# Editing a minibinder against a 3-keto-disaccharide hydrolase domain protein

Our target was a 3-keto-disaccharide hydrolase domain-containing protein from Candidatus Rokubacteria bacterium.

Target sequence: MIVAPGGPWTDVDVSVRFKPISGREDASGGIVFRFADGRYYLVRANALEDNFRLYHYDRGRHELASARVAAPALGRWHTLRVVVVGDRIQGSLDGKLLLDHRDTRARAGRVGLWTKADSVTAFDDLSIRGVAGAG

Starting binder: QEATFRLKGLRFFLFGEVSEPAAEELARQFSRAELERSFRRMVRVLRAVYRDDPAEYRRKKRQAERMHRLALRAADRLR

Structure prediction before any mutation:
Amino acid sequence: MIVAPGGPWTDVDVSVRFKPISGREDASGGIVFRFADGRYYLVRANALEDNFRLYHYDRGRHELASARVAAPALGRWHTLRVVVVGDRIQGSLDGKLLLDHRDTRARAGRVGLWTKADSVTAFDDLSIRGVAGAG
Amino acid sequence: QEATFRLKGLRFFLFGEVSEPAAEELARQFSRAELERSFRRMVRVLRAVYRDDPAEYRRKKRQAERMHRLALRAADRLR
């Protein structure tokens, strides 16, 4: 995991291109958001699994939402996007909104990029935009 | 407000482990020039992220250097 400069953000629109290069245990890429004090949310895709998931990490991993989707192809570019406004978290893969979840523990925090285990992942075109409060 | 952060065209690689198979795949998918640019970008990102943790900066940079060397060697074999 790597945390980008800037922030903290309360409401944010984050996009990035990723390419899963290799991995046997894991071949994933993700967006971390509202990272503070070792706690964070994660939206991730995995080239080895037919799902797209939202997690919250707080001394352990907690799955908050999961969507069934064909695993993104190894060696190809894909797009991740997270829009978080207030307690609403929206996650998209390749332009398709797959996660639309509410979580009342919403906080401010930093944005980051994520991979796991033996994954090697290329990232490009990271964009982080503060969203003017939804009112 | 207008607070934005963009890394347009700033490709870099994130990995948990250094391995020759991973380096070979990088060399197949990216040109030598792309690999060199991505390595320089990764070092800049690591310096910014670990500004206040020089020991962790050095560990992460060494991992990136090892992967980069393996990828360049693999690229040379493909030419």

All structures and binding changes here were computed, with nothing measured at the bench.

## 1. Positions 12, 15 and 30

F12->V + F15->Y + F30->M versus the starting design, our first reference: about equivalent in predicted binding. On strand 2, valine kept its backbone hydrogen bond to the target's F123 but lost phenylalanine's packing against L113 and F123. The other two edits gave up packing on the target's V120 and I21. New contacts elsewhere may have compensated. We kept the reference.

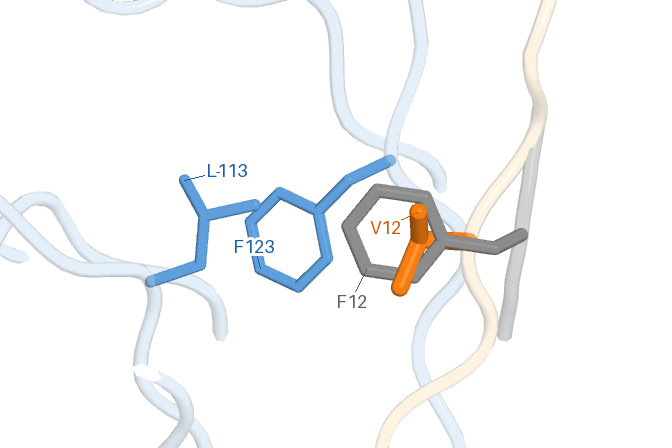
F12->V beside the target's L113 and F123, with the old side chain gray, the new one orange and target residues blue. Dashes in these pictures mark polar contacts in a single prediction; the text goes by what most predictions agree on, which may be fewer bonds.

## 2. Positions 11 and 15

For R11->E + F15->D, the interface was predicted to bind worse. The loop arginine had formed a salt bridge with the target's D124, and F15 had rested on the target's V120. Acids plausibly suited neither spot, but no reliable complex emerged for us to check.

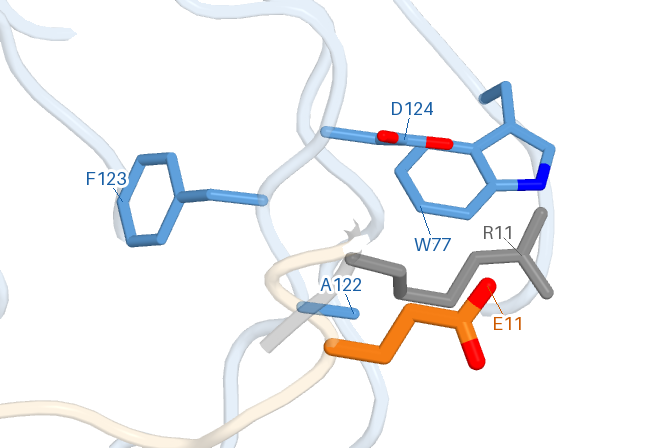
R11->E near the target's W77 and D124.

## 3. Positions 15 and 30

F15->R + F30->W weakened predicted binding. These edits replaced the rings lying on the target's V120 and I21 with a charge and a larger ring. The binder's placement became uncertain, so we could not single out either edit.

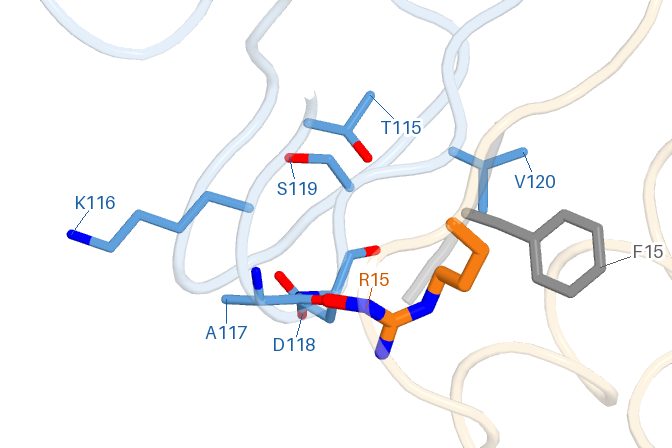
F15->R along the target's stretch from T115 to V120.

## 4. Positions 11, 15 and 29

Next came R11->D + F15->H + Q29->L, and predicted binding worsened. Again an acid replaced the partner of the target's D124, while leucine could not make the hydrogen bond from helix 1 to the target's K19. With no trustworthy arrangement, these remained only possible causes.

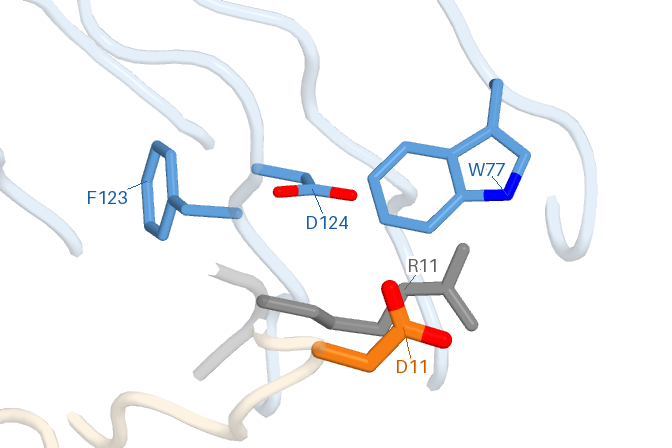
R11->D near the target's W77 and D124.

## 5. Positions 3 and 4

A3->N + T4->E versus the reference: stronger in the prediction. Asparagine retained alanine's contacts with the target's W9 and G130. On strand 1, threonine had only grazed the target, whereas glutamate lay against its R129. Opposite charges may have helped, though the edits were never separated. This candidate became the reference.

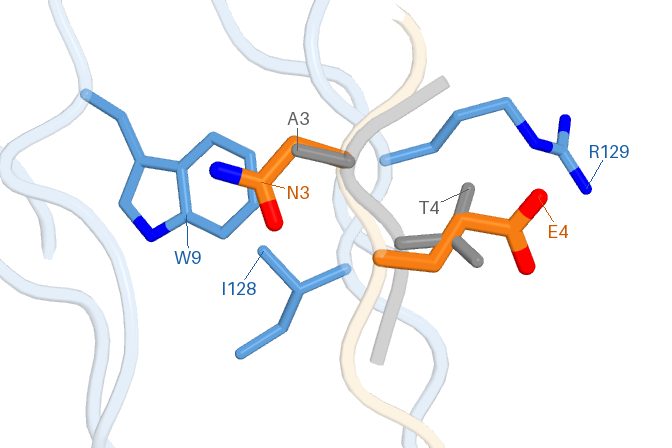
A3->N + T4->E by the target's W9, I128 and R129.

## 6. Positions 7, 12 and 14

With L7->K + F12->M + L14->F, the interface was predicted to bind far worse. Lysine lost leucine's packing on the target's L126 and a backbone bond to D125. Methionine lost the ring's contacts with the target's I2, L113 and F123. F14 still reached that hydrophobic patch, trading W114 for I2. Any of the three could have contributed.

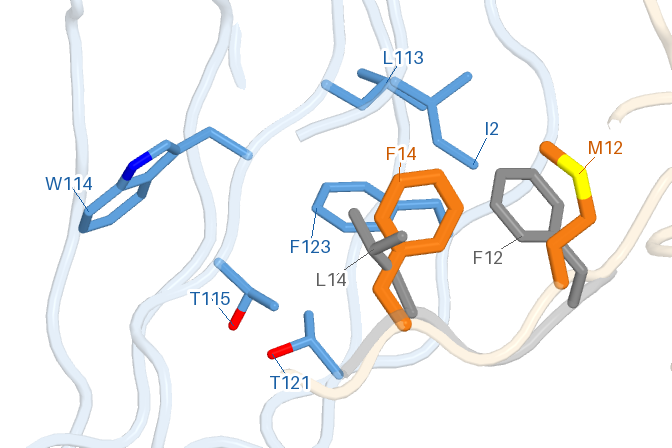
L14->F + F12->M against the target's I2, L113 and F123.

## 7. Positions 5, 13 and 15

F5->Y + F13->W + F15->R greatly weakened predicted binding. F5 had nestled among the target's A4, P5, L126 and I128, nonpolar surroundings where a hydroxyl might fit poorly. F13 had covered the target's A122, while F15 by now made only glancing contact. No dependable complex was modelled, leaving the cause open.

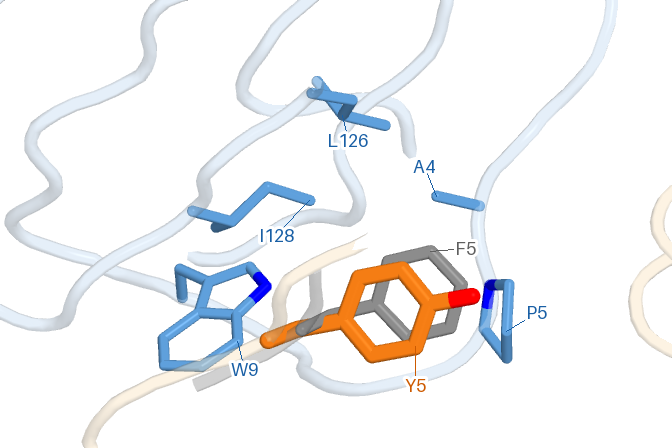
F5->Y among the target's A4, P5, L126 and I128.

## 8. Position 49

Then we came to V49->F, and predicted binding improved. From helix 2, valine had reached only the target's I2. Phenylalanine spanned I2, V3, A4, P5 and L126, suggesting that the larger ring covered hydrophobic surface left unused. We carried it forward.

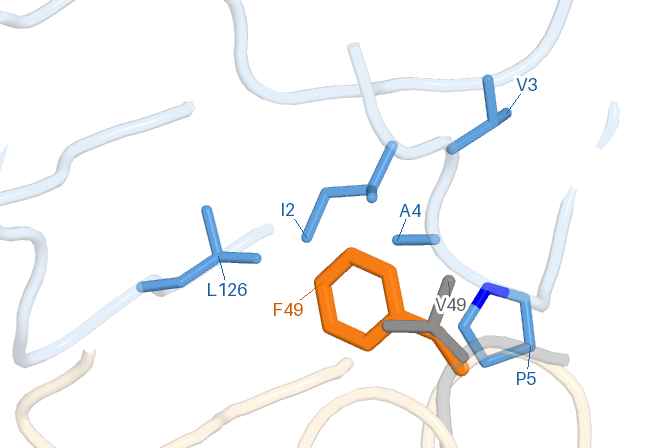
V49->F beside the target's I2, V3, A4, P5 and L126.

## 9. Position 25

E25->I versus the reference: predicted to be roughly equivalent. This helix 1 position touched the target's S22 either way, while the binder's Q29 and F30 lost contact with the target's I21. A hydrophobic side chain apparently offered no advantage, and the reference stood.

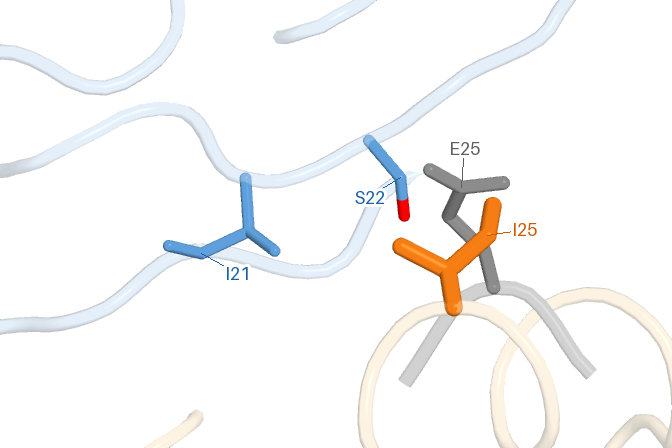
E25->I near the target's I21 and S22.

## 10. Position 25 again

For E25->D, the interface was predicted to bind better. The shorter acid touched the target's S22 just as glutamate had, so the contacts did not explain the gain. D25 joined the reference.

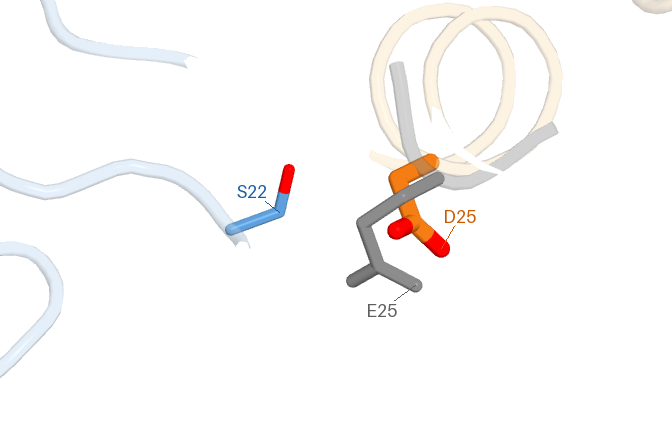
E25->D next to the target's S22.

## 11. Position 11

R11->Y had little effect on predicted binding. In this reference, arginine lay on the target's W77 and D124 without a salt bridge, close to the like-charged K19. Tyrosine kept both contacts and added A122, suggesting that a positive charge was dispensable. The reference stayed unchanged.

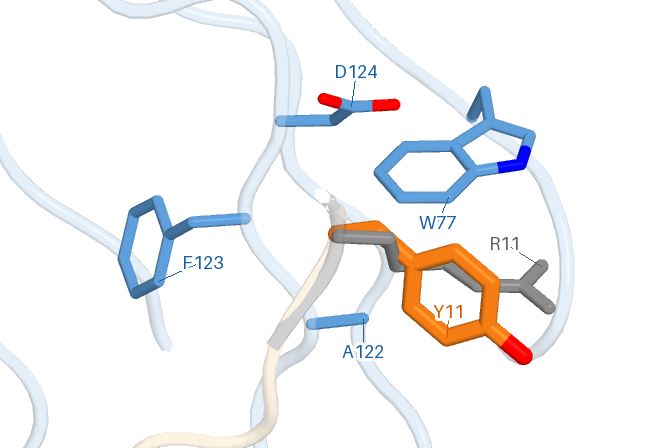
R11->Y by the target's W77, A122 and D124.

## 12. Positions 2, 13 and 15

That brought us to E2->P + F13->L + F15->P, where predicted binding improved. Position 2 went from brushing the target's W9 to no stable contact, and leucine took over the packing on A122. Where F15 had skimmed the surface, P15 made a backbone hydrogen bond to the target's T115, as did its neighbour G16. Proline may have shaped the end of strand 2 favorably, but no edit was isolated. We kept all three.

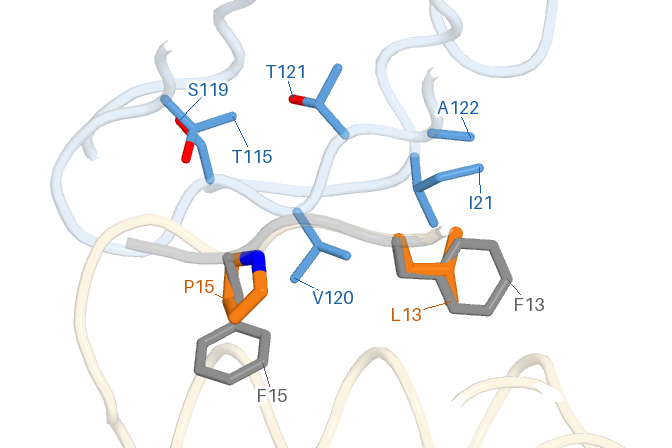
F13->L + F15->P near the target's T115, V120 and A122.

## 13. Positions 12 and 14

F12->V + L14->F versus the reference: far weaker, as modelled. Valine withdrew from the target's I2 and L113 and lost the backbone bond to F123. F14 kept leucine's packing partners and bonded to the target's T115, but the binder's P15 and G16 lost their bonds there. Since V12 had been tolerated in candidate 1, and F14 also featured in candidate 6, suspicion fell on the bulkier residue at 14, though the backgrounds differed.

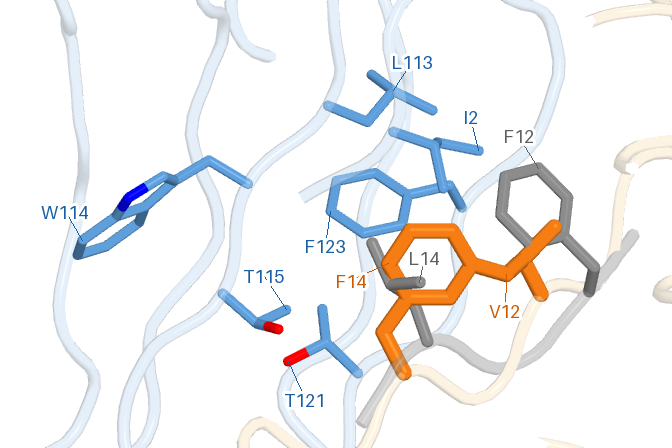
L14->F + F12->V against the target's I2, L113, T115 and F123.

## 14. Positions 15, 48 and 51

For P15->M + A48->T + R51->I, the interface was predicted to bind worse. Methionine exchanged the hydrogen bond to the target's T115 for packing on V120. Position 48 still only grazed the target, and 51 stayed clear of it. Losing proline seemed a plausible cause, although the binder's F5 and F49 also shed contacts.

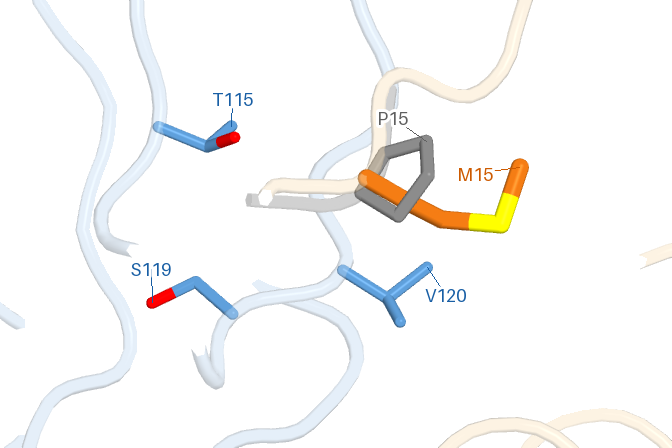
P15->M near the target's T115, S119 and V120.

## 15. Position 9

G9->N left predicted binding about the same. Glycine had hovered by the target's D124 and D125. With asparagine, this loop position made a backbone hydrogen bond to D125, and the binder's L10 regained one to D124. Those bonds alone apparently were not enough, and the reference stood.

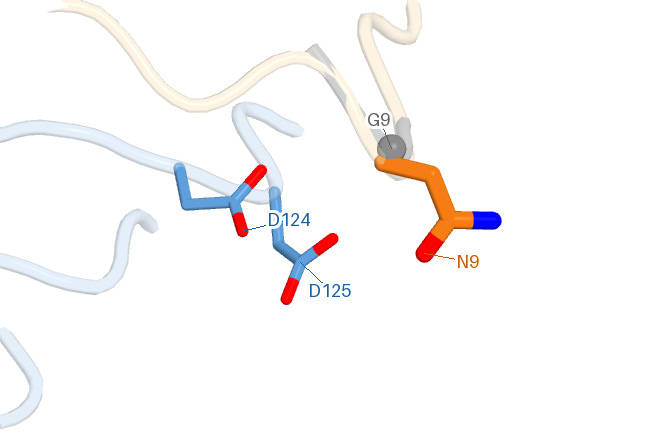
G9->N beside the target's D124 and D125.

## 16. Positions 9 and 11

We turned to G9->N + R11->P, and predicted binding improved. Unlike glycine, N9 made backbone hydrogen bonds to both D124 and D125 of the target. Proline kept arginine's packing on the target's W77 and D124, giving up a salt bridge but also a like-charge encounter with R17. As N9 alone had changed little, proline appeared to make the difference, perhaps by stiffening the loop in partnership with it. We kept both.

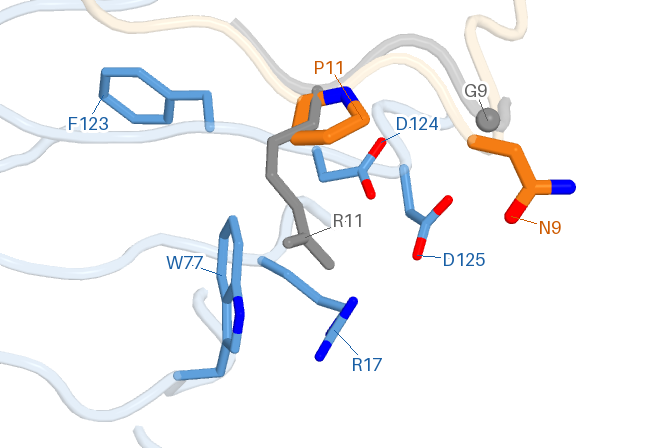
R11->P + G9->N near the target's R17, W77, D124 and D125.

## What the target wants

Candidate 16 was the best overall, with a confidently modelled interface and far stronger predicted binding than the start.

Final binder: QPNEFRLKNLPFLLPGEVSEPAAEDLARQFSRAELERSFRRMVRVLRAFYRDDPAEYRRKKRQAERMHRLALRAADRLR

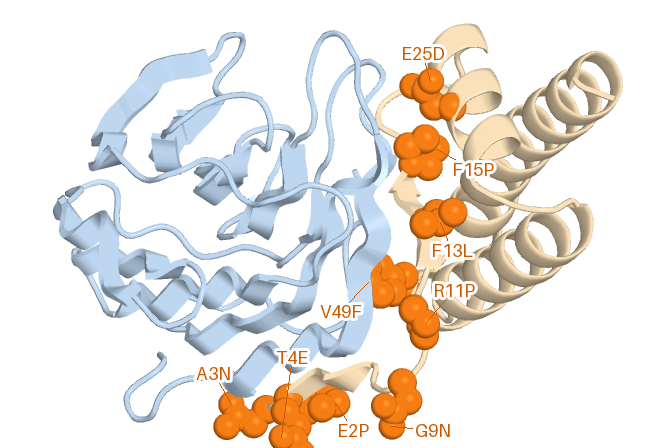
The final complex, with the target pale blue, the binder pale orange and side chains that differ from the start as orange spheres.

So what did the predictions favor? First, two binder strands pairing with the target's backbone, through F5, L7, F12 and L14. Second, hydrophobic cover: F5 over the target's P5, L126 and I128, F12 and L14 over I2, L113 and F123, and a large ring at 49 across I2 to P5.

Around that core, they favored proline at binder position 11 together with N9, and a short acid at 25, which in the final model formed a salt bridge with the target's R24. N3 with E4, and P15 with P2 and L13, were favored as groups.

They argued against phenylalanine at binder position 14, acids at 11 and charges at 15, although each was tested only alongside other edits.